The target is the cell division protein ZapA from Eubacteriales, and the binder is a small designed protein of 81 residues.

Target sequence: MIYFYIRYIILRKGGQSRRKGRVSVKNRVTVTIGGMEYHLLADDDPQYVKKTAELVDRKLREVHQGSANLSALTAAVMAALNIADDYYKAQAASDSLRSQIREYADEAASLRAELARLKRG

Starting binder sequence: SNILILMGEALQEALDLIENNGFNEETVEELLGRLGITDPEDAMDVLEALIDVIDDMEDGASPEEIQEAAEAFERAVEEAQ

Here is the predicted structure of the unmutated complex.
């Protein structure tokens, strides 16, 4: 009985898999967050995935240092909010640096124009 | 463009077996044996849920859709054990 059902299912899927070959699995990465193991499937390089997990784990530890009695869901939401805060601060700092670079570029162009004028003089 | 899903232990083992040995009768029998699944209706439910995960991955479903299918597979395994 079970063999017949298994064979039927395999024959249906075998037709599809033969056309596409084997299942494409990019990267499987095992990480530890909050003392728990997670098995991730991602397109990114495993070292980058581990770096991302390390950041989440660190933020979660910081949340727990503030309160050891939080539920896992609450702690995860607080960690996510802290990461989002870091993101917006980094984005603001990047915008400020871009403005500063534009100002220096404009000043350099003005100084070059003045130098060229003085050399003709 | 990062596709991150969380795989349970049963799905990780299933994909590992398929990746190493292909999707065939012997591999499926090995998987069901490792999972302790002997009831034919349970075996069919688990295999159908596994195929749904694989199809979603191959068809480029969203990470959320693949995660939902992956969790359905884990539930089918838990119910079959």
């Amino acid at each position: 009985m079970i063999y017949f059902y298994i064979r039927y299912i395999i024959l249906r899927k075998g037709g599809q898999s033969r056309r596409k070959g084997r299942v494409s699995v990019k990267n499987r990465v095992t990480v530890t967050i909050g003392g728990m193991e997670y098995h991730l499937l991602a397109d990114d390089d495993p070292q980058y995935v581990k770096k991302t997990a390390e950041l989440v784990d660190r933020k979660l530890r910081e949340v727990h240092q503030g309160s050891a009695n939080l539920s896992a869901l609450t702690a995860a939401v607080m960690a996510a909010l802290n990461i989002a805060d870091d993101y917006y601060k980094a984005q603001a700092a990047s915008d400020s640096l871009r403005s500063q670079i534009r100002e220096y570029a404009d000043e350099a162009a003005s100084l070059r124009a003045e130098l060229a004028r003085l050399k003709r003089g | 463009s990062n596709i991150l899903i969380l795989m349970g232990e049963a799905l990780q083992e299933a994909l590992d077996l398929i990746e190493n040995n292909g999707f065939n009768e012997e591999t499926v029998e090995e998987l069901l044996g490792r999972l302790g699944i002997t009831d034919p209706e349970d075996a069919m439910d688990v295999l159908e849920a596994l195929i749904d995960v694989i199809d979603d991955m191959e068809d480029g479903a969203s990470p959320e859709e693949i995660q939902e299918a992956a969790e359905a597979f884990e539930r089918a395994v838990e119910e079959a054990q």

Every structure here is a computed model, and every effect on binding is a computational call based on how a structure prediction model scored the interface, not a measurement.

What happens if the starting design takes E25K and I54K together? Predicted affinity is lower, so the starting design remains the incumbent. In the binder's second helix, Glu25 forms a salt bridge with the target's Arg7 and a hydrogen bond with its Tyr3. Ile54, in the third helix, rests against the target's Val23. The model gives neither lysine a dependable placement. A likely reason is charge: Lys25 would set positive against positive at Arg7.

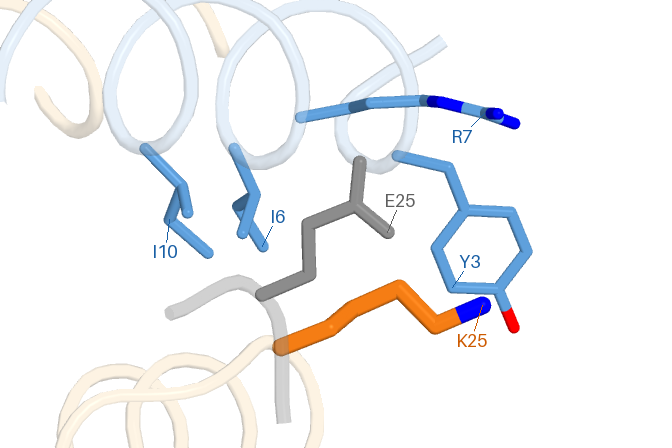
Binder replacement E25K, with the old side chain in gray, the new one in orange and the target's Tyr3, Ile6, Arg7 and Ile10 in blue. The close-ups each come from a single predicted structure, whose polar contacts are dashed; the discussion ignores those that don't recur across predictions.

Can four replacements at once, S1K, N24V, I37Y and A43L, do better? The modelled interface deteriorates, and the incumbent stays. Only one of these binder residues makes a firm contact beforehand: Ala43, in the third helix, which lies against the target's Ile2. Ser1 and Asn24 graze the target from loops, and Ile37 has no lasting contact. The larger Leu43 may be crowded against Ile2, but the new side chains have no reliable modelled positions and the step cannot separate their effects.

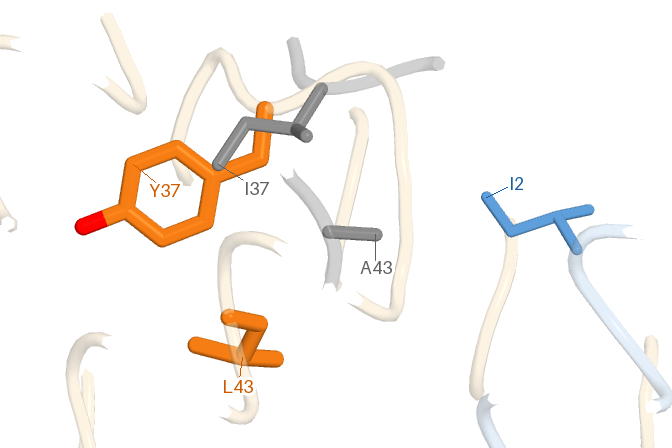
Binder replacements A43L and I37Y, laid onto the earlier design's pose near the target's Ile2.

How does the incumbent respond to Q12E, N24K, E25R and D55G? This version is predicted to bind more weakly and is set aside. Before the change, the binder's Gln12 hydrogen-bonds with the target's Arg28 (through its backbone) and His39, while Glu25 and Asp55 form salt bridges with the target's Arg7 and Lys13. Asn24 makes only slight contact with Ile10. The likely trouble is charge again, since E25R puts a positive group by Arg7 and D55G removes Lys13's acidic partner. No new contacts can be read with confidence, and the blame cannot be divided.

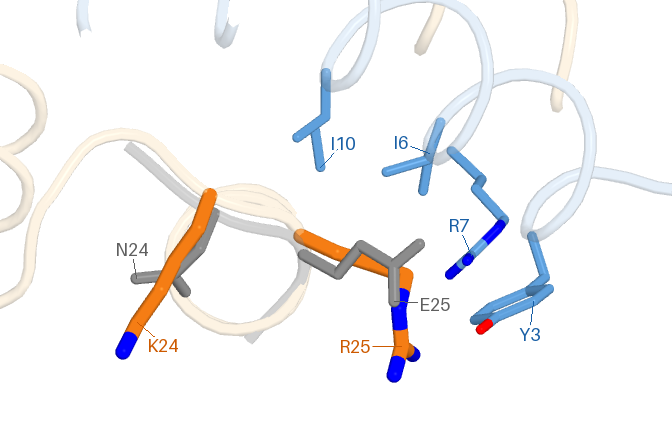
Binder replacements E25R and N24K, laid onto the earlier design's pose beside the target's Tyr3, Ile6, Arg7 and Ile10.

Does P63L, made alone in the binder's last helix, matter? Predicted affinity is about the same, so the replacement is not carried forward. Pro63 has no steady contact with the target to lose. Leucine offers a larger greasy surface, but the model does not show convincingly that it finds a partner.

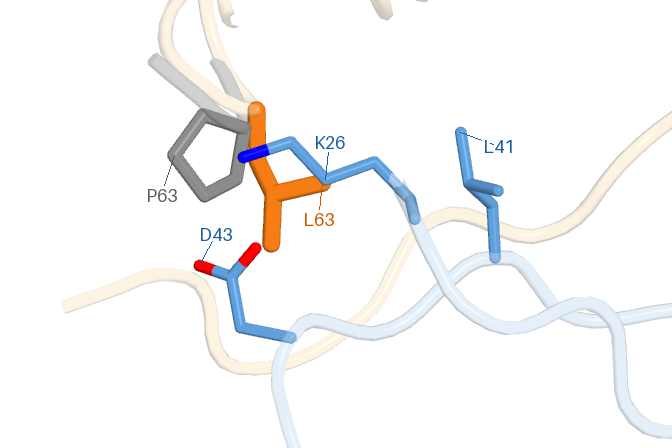
Binder replacement P63L, shown with the target's Lys26, Leu41 and Asp43.

What about L4F, M7L, L15A and I37F as a set? The result is less likely to bind, by the model, and the incumbent holds. In the binder, Leu4 covers the target's Ala42, and Met7 lies on Arg28, His39 and Leu41 while its backbone pairs with His39. Leu15 only brushes Arg28, and Ile37 touches nothing consistently. Phe4 may be too bulky beside small Ala42, though the modelled contacts are too uncertain to confirm it.

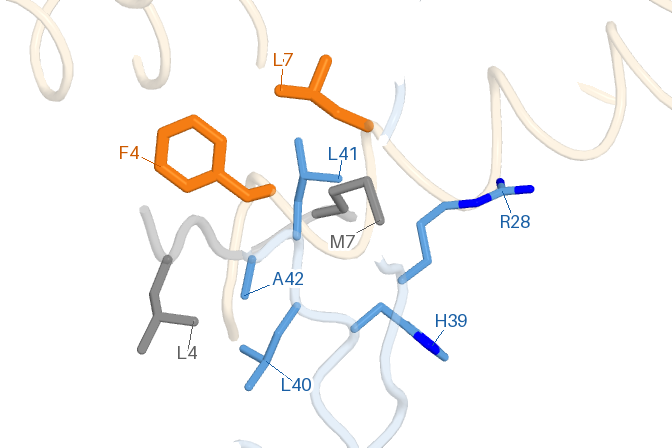
Binder replacements M7L and L4F, laid onto the earlier design's pose near the target's Arg28, His39, Leu40, Leu41 and Ala42.

And M7L on its own? Predicted affinity barely moves, and the incumbent keeps its methionine. Leu7 makes the same contacts as Met7: packing against the target's Arg28, His39 and Leu41, and backbone pairing with His39. Nearby, the binder's Gln12 gives up its hydrogen bond to His39 and gains one to Arg28, while Leu15 settles against Arg28. One similar-sized greasy side chain probably just stands in for another.

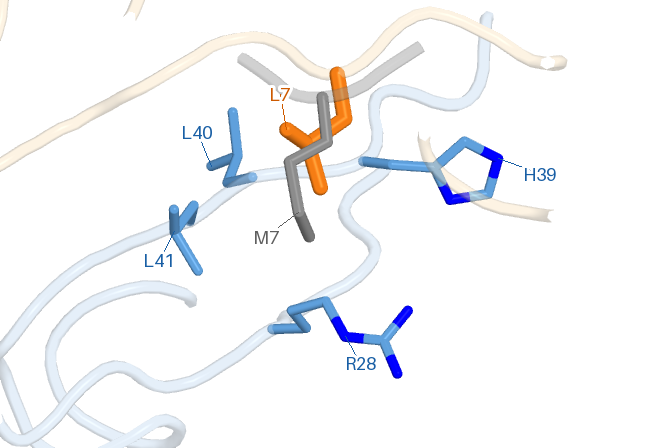
Binder replacement M7L against the target's Arg28, His39, Leu40 and Leu41.

Would E19Y with F23A suit the incumbent? The pair is predicted to bind more weakly, and neither replacement is kept. The binder's Glu19, in the first helix, forms a salt bridge with the target's Arg28, and Phe23, in the following loop, covers Lys13. Tyrosine has no negative charge to offer Arg28 and alanine is far smaller than phenylalanine, so both contacts are plausibly weakened. The replacements' own contacts are not dependably modelled.

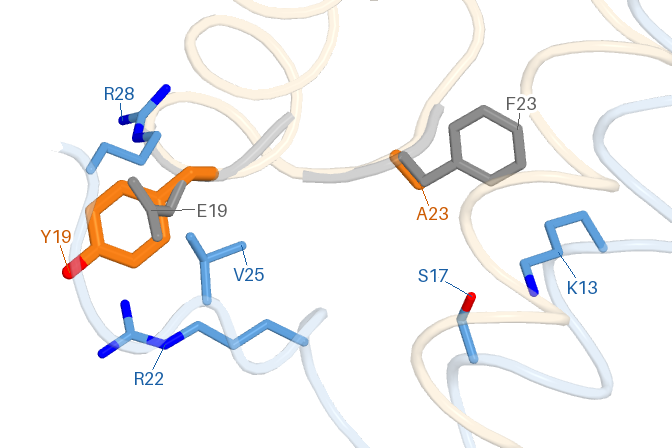
Binder replacements E19Y and F23A, laid onto the earlier design's pose near the target's Lys13, Ser17, Arg22, Val25 and Arg28.

How do V28R and L47Y fare together? The modelled interface gets worse, leaving the incumbent in place. Val28 and Leu47, on the binder's second and third helices, both face greasy target residues: Val28 meets Ile6 and Ile10, and Leu47 meets Ile6 and Ile9. Adding a charge and a polar hydroxyl here probably suits those isoleucines poorly, though the new side chains cannot be placed with confidence.

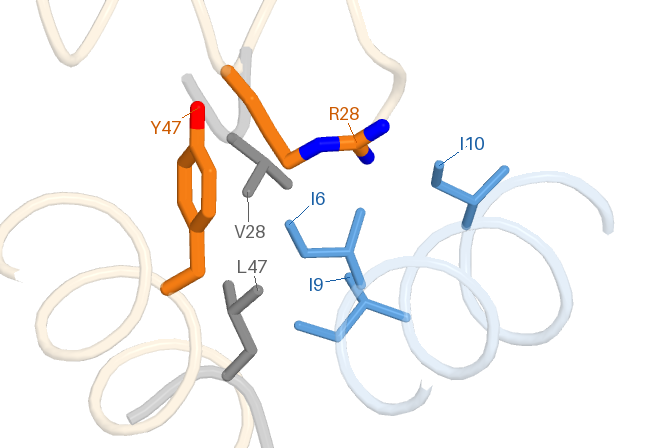
Binder replacements V28R and L47Y facing the target's Ile6, Ile9 and Ile10.

Can the third helix accept P40N and I54Q? Predicted affinity stays roughly level, so the incumbent is unchanged. The binder's Pro40 sits on the target's Ile2 and Tyr5, and Ile54 on Val23. Swapping both for polar side chains might be expected to cost something. The contacts do not explain why it doesn't, and the new ones are poorly resolved.

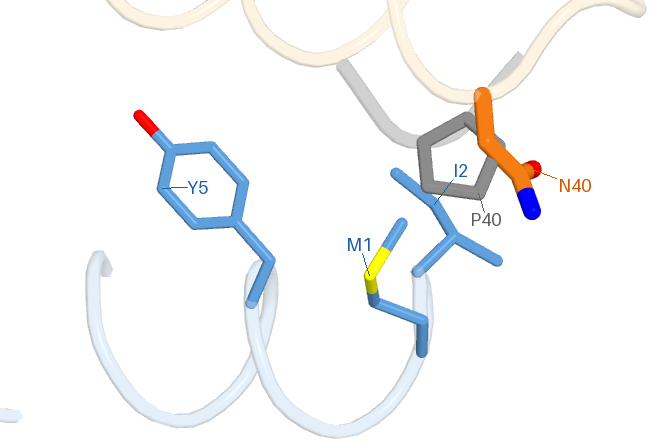
Binder replacement P40N near the target's Met1, Ile2 and Tyr5.

What does I5F do by itself? Predicted affinity is lower, and Ile5 stays. This residue lies in the binder's edge-pairing strand, where its backbone bonds with that of the target's Leu41 and its side chain covers the same residue. Phenylalanine is also greasy, so its greater bulk is the likelier problem. The model offers no trustworthy contacts for it.

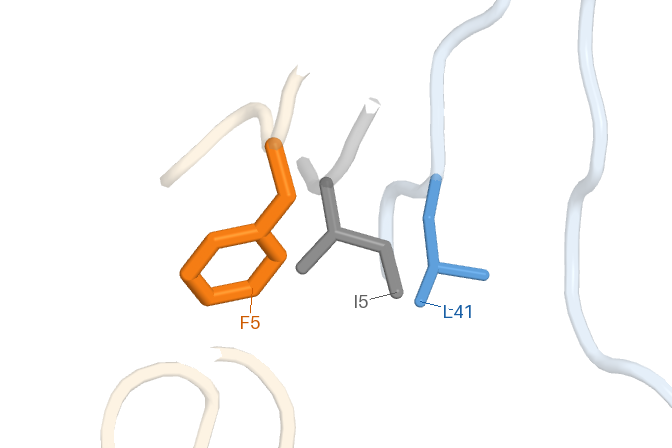
Binder replacement I5F beside the target's Leu41.

Is L4E with E25D any kinder to the interface? No: this version is less likely to bind, by the model, and the incumbent remains. The binder's Leu4 packs on the target's Ala42, while Glu25 reaches Arg7 and Tyr3. Asp25 keeps the negative charge but is shorter, and Glu4 puts a charge where a greasy side chain sat. Either could hurt; the step doesn't show which, and neither has a clear modelled contact.

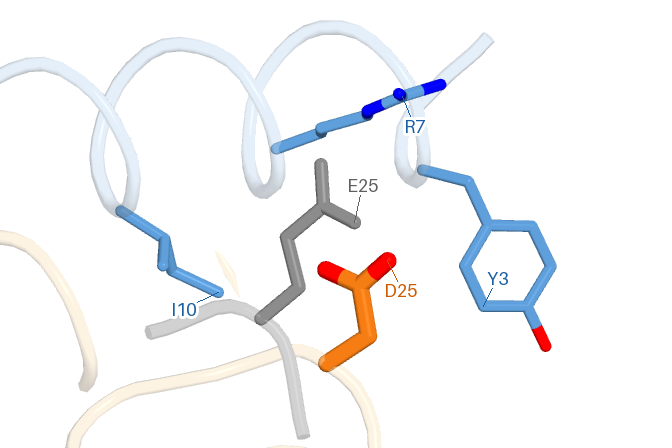
Binder replacement E25D near the target's Tyr3, Arg7 and Ile10.

What if L6I, in the strand, is joined by I54A? Predicted affinity is higher, and both replacements are carried forward in a new incumbent. Ile6 still packs on the target's Tyr38 but leaves Leu40, and Ala54 swaps contact with Val23 for a light touch on Lys13. Elsewhere, the binder's Leu15 now meets Arg28 and Phe23 meets Ile10, while Glu25 loses Tyr3. This mix of gains and losses doesn't clearly explain the improvement, nor which replacement drives it.

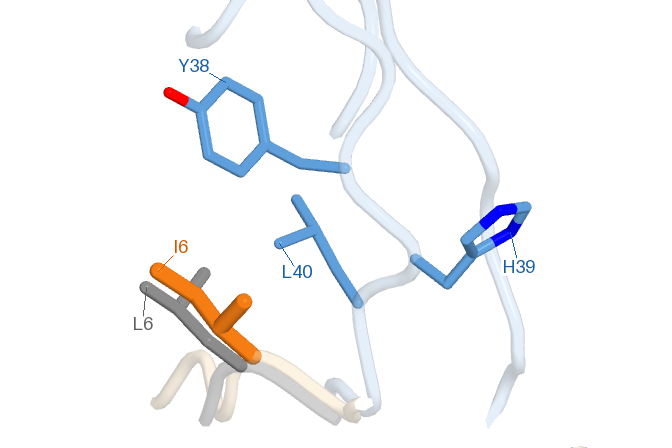
Binder replacement L6I near the target's Tyr38, His39 and Leu40.

Starting from that new incumbent, what do I6M and D16W do? Together they are predicted to bind more weakly, so Ile6 and Asp16 stay. Met6 touches both Tyr38 and Leu40 of the target, one more than Ile6 does. Trp16, however, only skims Arg28, where Asp16 had formed a salt bridge. Losing that negative charge is the likelier cause, although the binder's Leu4 and Leu15 also shift their contacts.

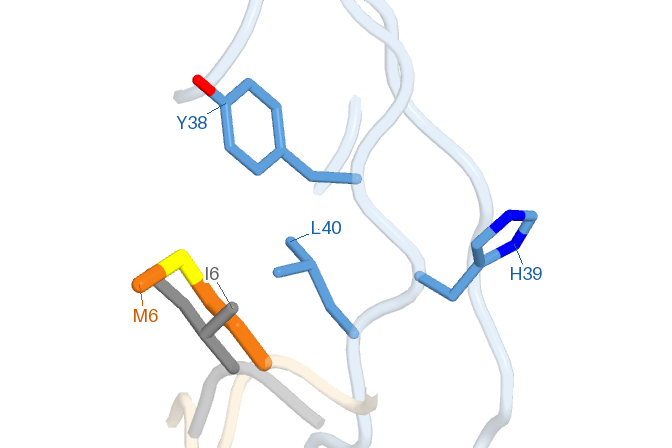
Binder replacement I6M near the target's Tyr38, His39 and Leu40.

Can Q12N and P63L work as a pair? The modelled interface improves, and both join the incumbent. Asn12 still lies against the target's His39, and now hydrogen-bonds to Arg28 through both backbone and side chain. Leu63 packs on Lys26, Leu41 and Asp43, perhaps because it offers more greasy surface than proline. The binder's Glu9 also gains a hydrogen bond to His39. P63L made no real difference alone on the starting design, but the background has changed, so the credit stays shared.

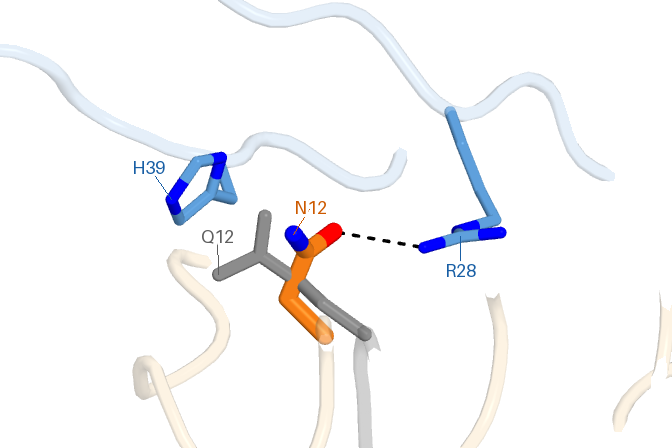
Binder replacement Q12N beside the target's Arg28 and His39.

What does I3F do alone, in the loop before the strand? It is predicted to bind more tightly, and Phe3 enters the incumbent. Ile3 had only slight contact with the target's Ala42 and Asp43; Phe3 packs on Tyr48 and Thr52 instead. Its larger aromatic side chain probably provides more surface to bury. As the only replacement, it earns the credit.

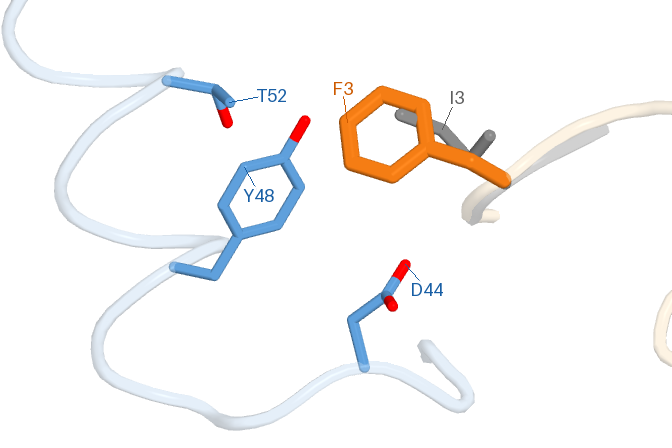
Binder replacement I3F with the target's Asp44, Tyr48 and Thr52.

Finally, how do L4A, M7L, N24D and M44L behave together? Predicted affinity is higher again, and all four are kept. Leu44, in the binder's third helix, packs on the target's Ile2, Tyr5 and Ile6, where Met44 met only Tyr5; that added greasy contact may help. Ala4 merely grazes the target, Leu7 keeps its backbone pairing with His39 but not its packing there, and Asp24 touches Ile10 as lightly as asparagine did. Glu58 also gains a salt bridge with Lys13. The step cannot rank the four.

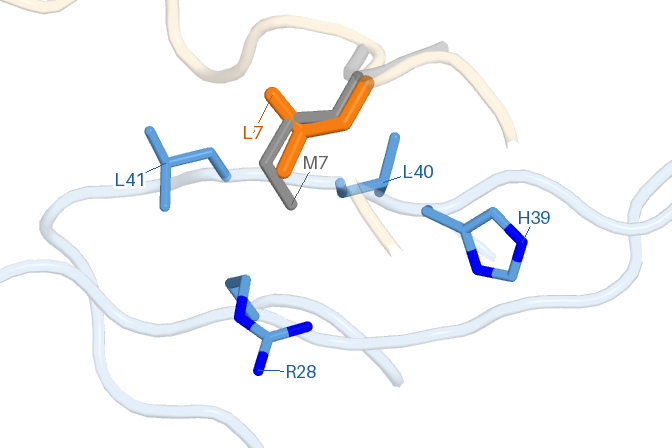
Binder replacement M7L near the target's Arg28, His39, Leu40 and Leu41.

This last version is the best overall, and is predicted to bind far more tightly than the starting design. It carries I3F, L4A, L6I, M7L, Q12N, N24D, M44L, I54A and P63L.

Final binder sequence: SNFAIILGEALNEALDLIENNGFDEETVEELLGRLGITDPEDALDVLEALIDVADDMEDGASLEEIQEAAEAFERAVEEAQ

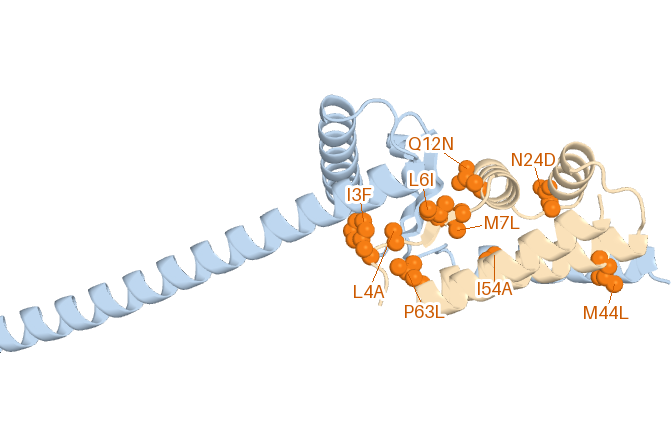
The whole final complex, with the target in pale blue, the binder in pale orange and the side chains that differ from the start as orange spheres.

So what does this target want from a binder? The predictions favor acids facing its basic residues: Glu25 for Arg7, Asp16 and Glu19 for Arg28, Asp55 and Glu58 for Lys13, and Asp59 for Lys20. Every version that alters 16, 19, 25 or 55 scores worse, though always with other replacements present. Lysine or arginine at 25 looks especially unwise, and even the shorter aspartate appears in a weaker pair.

Along the strand, the clearest lessons come from single replacements: keep isoleucine at 5, where phenylalanine hurts, and put phenylalanine at 3, where it reaches Tyr48 and Thr52. Isoleucine at 6 is a reasonable choice, and position 7 accepts methionine or leucine. At 4, alanine features in a favored set, while phenylalanine and glutamate appear only in weaker ones.

On the helices, greasy side chains at 28, 44 and 47 suit the target's isoleucines, and arginine at 28 or tyrosine at 47 is best avoided. Asparagine at 12 and leucine at 63 look useful together. Position 54 is more forgiving: alanine and glutamine both appear in versions that hold level or improve, while lysine appears in a weaker one.